Antibody Fv replacements against a bacterial four helix bundle protein

The binder, an antibody Fv, covered a mostly helical surface of a bacterial four helix bundle protein, where hydrophobic side chains lay among charged and polar ones beside a short loop. All structures and binding outcomes here came from computational prediction, and none was measured.

Target sequence: MAQKPTPKIKSFKDLQIWRKSVKVVEDIYVATRTFPKEELYGLTSQMRRSAVSVPSNISEGFARFHNKEYRQFLYMSLGSCAELSTQIIIASRLKYINNAKADILLYNIDEVSKMTMGLIKKLNTND

Starting design: VH: EVQLQQSGGELAKPGASVKMSCKSSGYTKSTALIHWAKQAAGAGLEWIGYINMDDGDTAYNAAFKGKATLAADKSSSTAYMAAAALTSEDSAVYYCARFVRNERSYWGQGTTLTVSS VL: DVLMTQAPLTLPVSLGDQASISCRSSQAFDADDGFNTLEWYLQKPGQSPALLIYKVSDRASGVPDRFSGSGSGTDFTLKISRVEAEDLGVYYCFQAYDDTFTFGGGTKLEIK

Predicted structure:
Amino acid sequence: MAQKPTPKIKSFKDLQIWRKSVKVVEDIYVATRTFPKEELYGLTSQMRRSAVSVPSNISEGFARFHNKEYRQFLYMSLGSCAELSTQIIIASRLKYINNAKADILLYNIDEVSKMTMGLIKKLNTND
Amino acid sequence: EVQLQQSGGELAKPGASVKMSCKSSGYTKSTALIHWAKQAAGAGLEWIGYINMDDGDTAYNAAFKGKATLAADKSSSTAYMAAAALTSEDSAVYYCARFVRNERSYWGQGTTLTVSS
Amino acid sequence: DVLMTQAPLTLPVSLGDQASISCRSSQAFDADDGFNTLEWYLQKPGQSPALLIYKVSDRASGVPDRFSGSGSGTDFTLKISRVEAEDLGVYYCFQAYDDTFTFGGGTKLEIK
């Protein structure tokens, strides 16, 4: 006998933008481990916070009932992507990360940004 | 779409210098780096180095440090590779490339350098 | 310095055969590290290299599914399930980490 269970949350963990942004967070933590100790509460902390904000805003938007709120959180996630991209460029120019690592991080963030913008556009169409 | 157009083949005498170019065009930016590689006749590919087209910063394979010099002209989107004190061992096809996060790569057509005795 | 050793140097095959090319790195790397990359390139006669596989096992756009990559640690393999004439050429493995970029010595796939 099939019964209708209590509503199961379709998880934000199934979203590709969430999964890819969590990978970016992991890569940022790896990259910032080698930053100078004086940056621990400076650029290191700032970059980690910006990185974590990307998937955090995605997941919070997903939990919202209305698409208007969902889009607002997705735009906040895009803002965090831009902030993080800037911080990566700064870290590269300060020689805290090399050009090859910065290139990988910037590409991955850009991919998340483009996919997130694609979702925003889909939500606009369905409004 | 990214396209890399390299300068024409070169014939040089031992001891001379050469400068070859790589012009990047098309859809521009997910990476600022242009890489260079050497392929001698009958041999494999060997990475030379890269240049960051935005700020001119470089990295080199130790084997090519002192042999190859990379430069960039951002206004024309052109990268250059120069080599001096040429010998017959420098005879090769030289490629430039853009690696787009290792999901795509764009390669120039190659510049053939022949150093004749 | 990272050395990439390919085997075999020449691989003669008949059309329709399976082919297997190995690549060994002198330095173990964590394939889960987002800054380590291992790729396979094909250079057909008279052409520039073209990307086949990235991230050890992911096919580049437009690459047929008869190509598969695998491996971990220091040992990596490219397999071609049914060789076609267009697959002939020289295969290179490639590793990038930090500012170090290294090609393997190449494996020439040719008809018996």

Binder residues carry H: for the heavy chain or L: for the light chain, numbered sequentially along each chain rather than by an antibody scheme. Unprefixed residues belong to the target. Each mutant was built from, and compared with, the best design so far, called the incumbent.

1. H:D57R reversed the charge of a CDR-H2 aspartate that formed a salt bridge with K95 and a hydrogen bond to N99. Predicted binding was about unchanged relative to the incumbent, which stayed. The arginine gave up the salt bridge but hydrogen bonded to both N99 and S92. Its long, branched polar side chain may have recovered roughly what the ion pair had supplied.

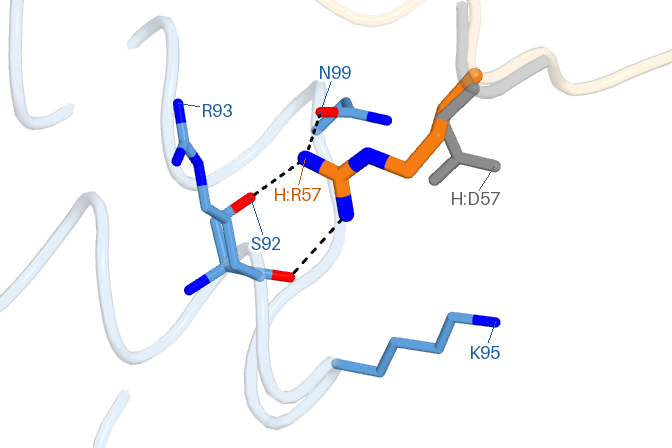
H:D57R near S92, R93, K95 and N99, with the old side chain in gray, the new one in orange and target residues in blue. In every panel, a dashed line is a polar contact in that particular model; the text counts only contacts that most of the models share.

2. H:Y27Q replaced a CDR-H1 tyrosine that had no consistent contact with the target. Introducing it left predicted affinity about the same, and it was not kept. The glutamine found no lasting partner either, suggesting that this position lay outside the working interface.

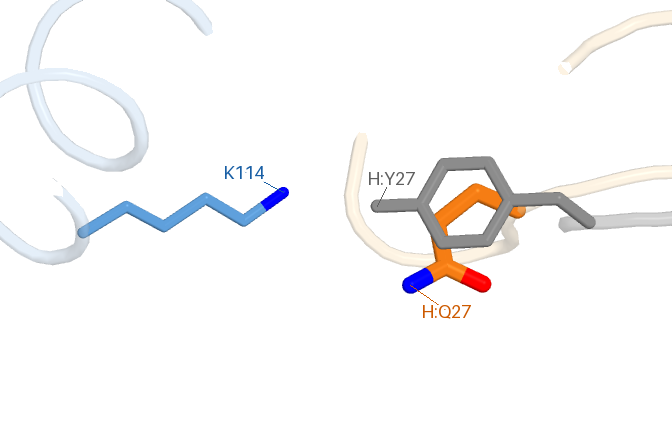
H:Y27Q with target residue K114.

3. H:L33S put a small polar side chain in place of a CDR-H1 leucine that rested against N99 and D103. This replacement greatly weakened predicted affinity and was dropped. The mutant could not be placed on the target with confidence. Serine was probably too small to fill the leucine's space, since even polar residues offer surface for close packing.

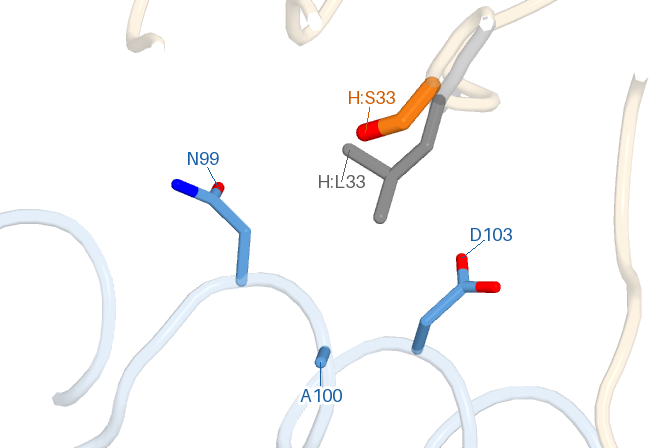
H:L33S laid onto the earlier design's pose, with N99, A100 and D103.

4. L:G34P changed a CDR-L1 glycine that only grazed D27 and I104. The predicted binding call improved, and the mutant became the incumbent. The proline packed against D27 and V30, and the H:A32 backbone gained a hydrogen bond to D103. Meanwhile H:R101 and H:E103 stopped packing on Y107, and L:D32 lost its backbone bond to K23. The ring likely helped by adding nonpolar surface and stiffening the loop.

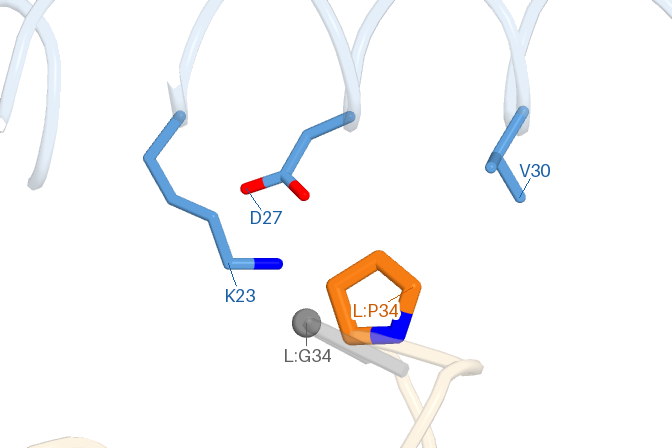
L:G34P with K23, D27 and V30.

5. L:D99F placed an aromatic ring in CDR-L3, where an aspartate had lain against N98. Introducing it sharply decreased predicted affinity, so the incumbent stood. No reliable binding pose emerged, leaving the cause uncertain. A bulky hydrophobic group may have been a poor fit beside this polar target loop.

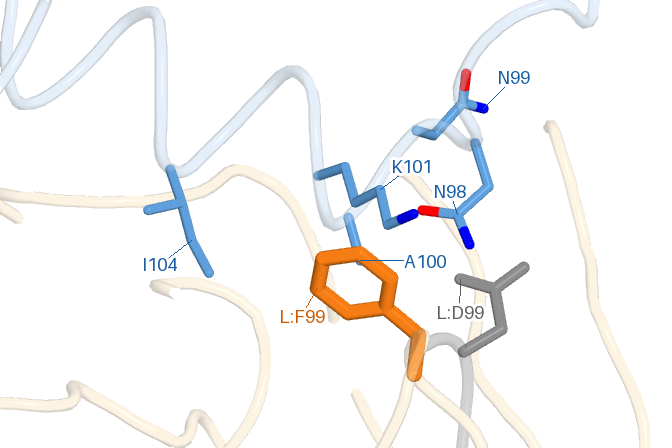
L:D99F with N98, N99, A100, K101 and I104.

6. H:R101T shortened a CDR-H3 arginine that packed against I104. The replacement improved predicted affinity and was carried forward. Threonine kept the I104 contact, and the gains appeared elsewhere: H:D54 formed a salt bridge with R93, H:Y50 hydrogen bonded to N99, and H:K29 met D110, although the H:A32 bond to D103 disappeared. A compact side chain may have let the heavy chain settle more closely.

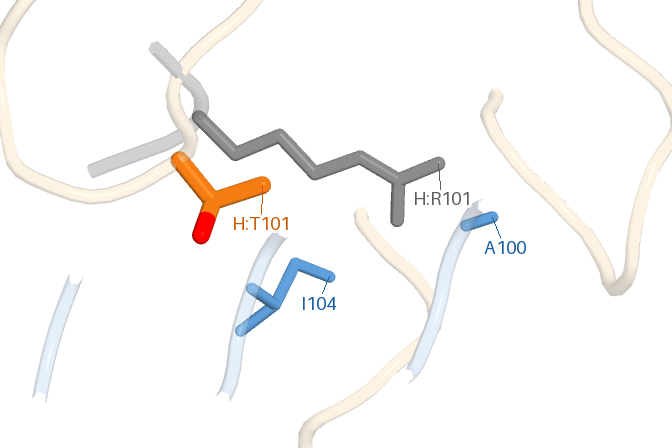
H:R101T with A100 and I104.

7. H:A32P altered a CDR-H1 alanine that made only slight contact with D103. Predicted binding weakened relative to the incumbent, and the alanine was retained. Proline also just brushed D103. H:S30 gained packing on D110, but the H:D54 salt bridge, the H:Y50 hydrogen bond and the H:K29 contact were all lost. Constraining the backbone here plausibly shifted the neighboring loops.

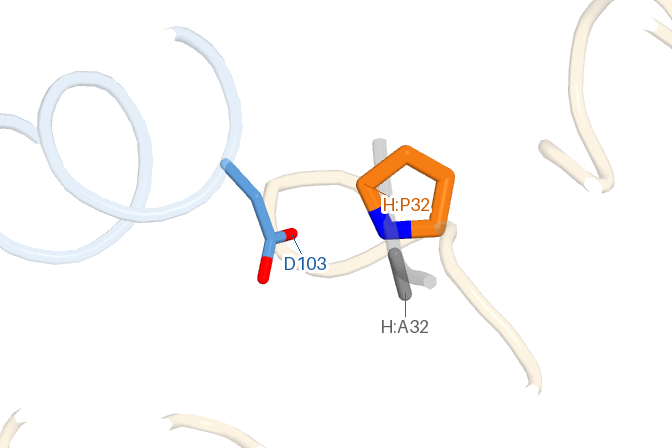
H:A32P with D103.

8. H:F99L exchanged a CDR-H3 phenylalanine, scarcely in touch with D103, for a smaller hydrophobic residue. Introducing it increased predicted affinity, making this mutant the incumbent. Leucine had just as little target contact, but the loop's contacts rearranged: H:V100 moved from Y107 to I104, H:T101 moved from I104 to Y107, and H:E103 gained a salt bridge with K20. The benefit therefore seemed indirect, arising from how CDR-H3 was presented.

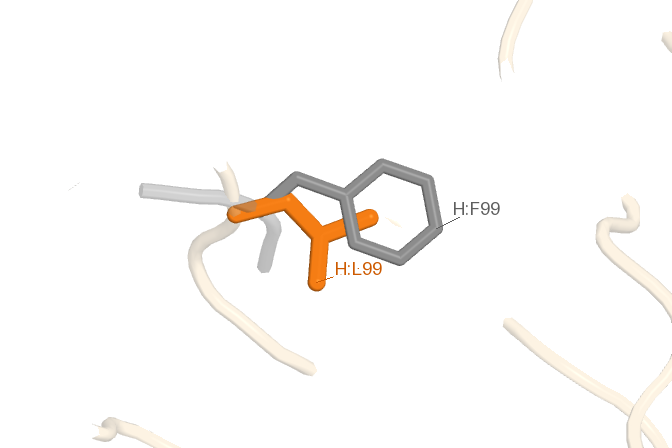
H:F99L, with no target residue close enough to be drawn.

9. H:D57K put lysine at the CDR-H2 aspartate that paired with K95 and hydrogen bonded to N99. This replacement weakened predicted affinity severely and was discarded. Lysine made only glancing contact with N99, and L:D98 lost its hydrogen bond to N98. Arginine had been tolerated here in an earlier background, so positive charge alone was an unlikely explanation. More probably, lysine lost the aspartate's bonds without supplying substitutes as arginine had.

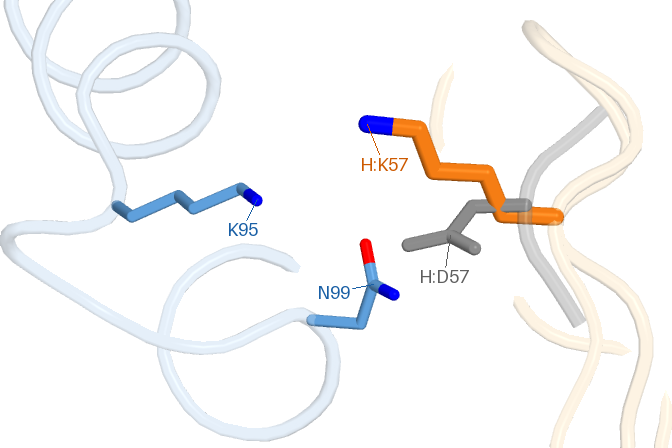
H:D57K with K95 and N99.

10. L:D32N neutralized a CDR-L1 aspartate that by then had no stable target contact. The predicted binding call was essentially unchanged, and the incumbent remained. Asparagine did not engage the target either, so the charge here apparently mattered little.

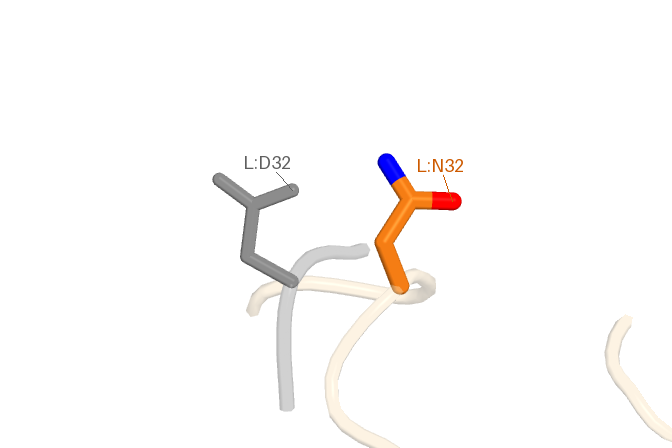
L:D32N, with no target residue near enough to be shown.

11. H:V100L enlarged the CDR-H3 valine that sat against I104. Introducing it left predicted affinity roughly level, and it was not adopted. Leucine also packed on I104, while the salt bridge from H:E103 to K20 and the packing of H:Y106 on Y107 were lost. Either aliphatic residue seemed adequate to cover the isoleucine.

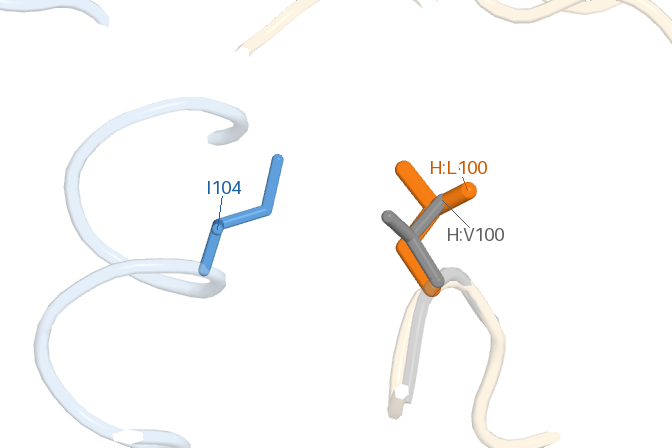
H:V100L with I104.

12. H:T31D added a negative charge in CDR-H1, where threonine lightly touched I89, D103 and L106. The replacement weakened predicted affinity and was set aside. Aspartate packed against L106, but this closer contact probably came at a cost, placing a carboxylate beside hydrophobic residues and near the like charge of D103.

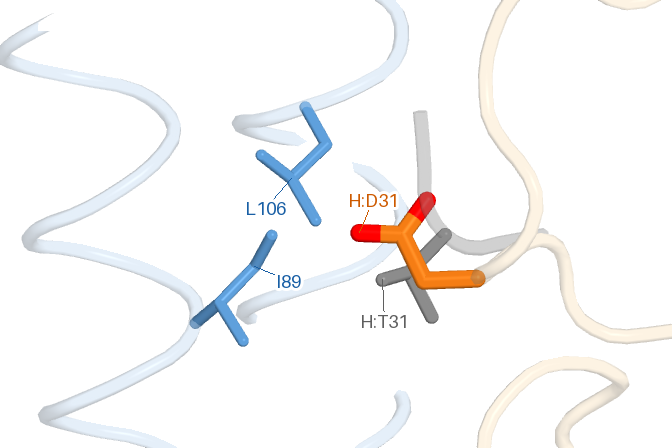
H:T31D with I89 and L106.

13. H:R104K swapped one basic residue for another in CDR-H3, where arginine had marginal contact with Y107. Predicted binding stayed about the same as the incumbent's, so arginine was kept. Lysine formed a salt bridge with E111. An ion pair at the edge of a site may gain little over the hydration it displaces.

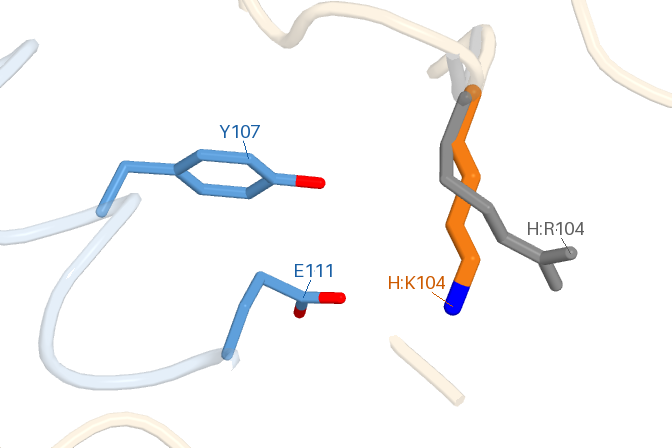
H:R104K with Y107 and E111.

14. L:F35D replaced the CDR-L1 phenylalanine that nestled among D27, A31, K101, I104 and L105. Introducing it greatly decreased predicted affinity, and the incumbent held. Aspartate made a salt bridge with K101 but lost the ring's packing. The contacts of L:P34 with D27, H:T101 with Y107 and L:D98 with N98 also vanished. An ion pair apparently could not replace a ring filling this largely nonpolar patch.

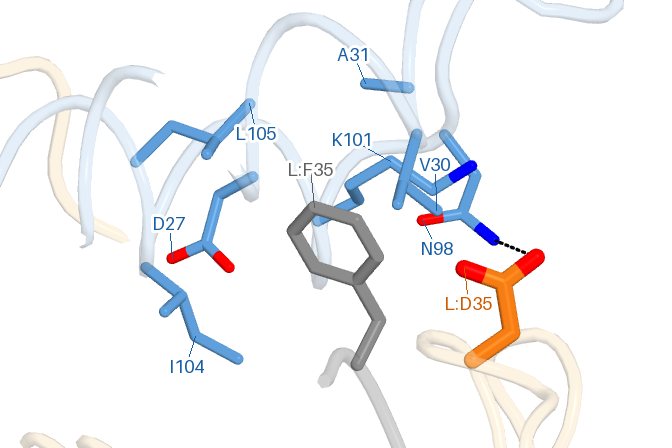
L:F35D with D27, A31, K101, I104 and L105 among the surrounding target residues.

The best design overall carried L:G34P+H:R101T+H:F99L. Its predicted binding was far better than that of the start, and its interface was modelled with confidence.

Final design: VH: EVQLQQSGGELAKPGASVKMSCKSSGYTKSTALIHWAKQAAGAGLEWIGYINMDDGDTAYNAAFKGKATLAADKSSSTAYMAAAALTSEDSAVYYCARLVTNERSYWGQGTTLTVSS VL: DVLMTQAPLTLPVSLGDQASISCRSSQAFDADDPFNTLEWYLQKPGQSPALLIYKVSDRASGVPDRFSGSGSGTDFTLKISRVEAEDLGVYYCFQAYDDTFTFGGGTKLEIK

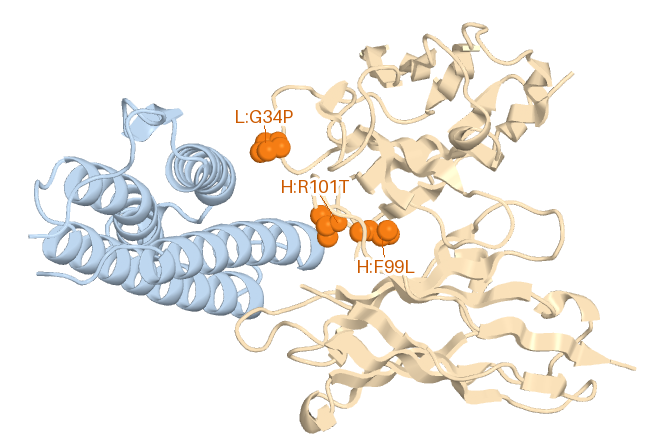
The final complex, with the target in pale blue, the binder in pale orange and side chains differing from the start as orange spheres.

For this target, the predictions favored an aromatic ring at L:35 against A31, I104 and L105, with proline at L:34 covering D27 and V30. They also favored leucine's bulk at H:33 against N99 and D103. At H:57 they preferred a side chain able to hydrogen bond to N99, which H:Y50 and H:N52 also engaged, while H:D54 and H:D57 complemented R93 and K95. In CDR-H3 they favored leucine at H:99, an aliphatic residue at H:100 over I104, and threonine at H:101 against Y107.

The predictions argued against aspartate at L:35 or H:31, serine at H:33, lysine at H:57, proline at H:32 and phenylalanine at L:99. The replacements tried at H:27, L:32 and H:104 made little computed difference, and an added salt bridge did not by itself mean better predicted binding.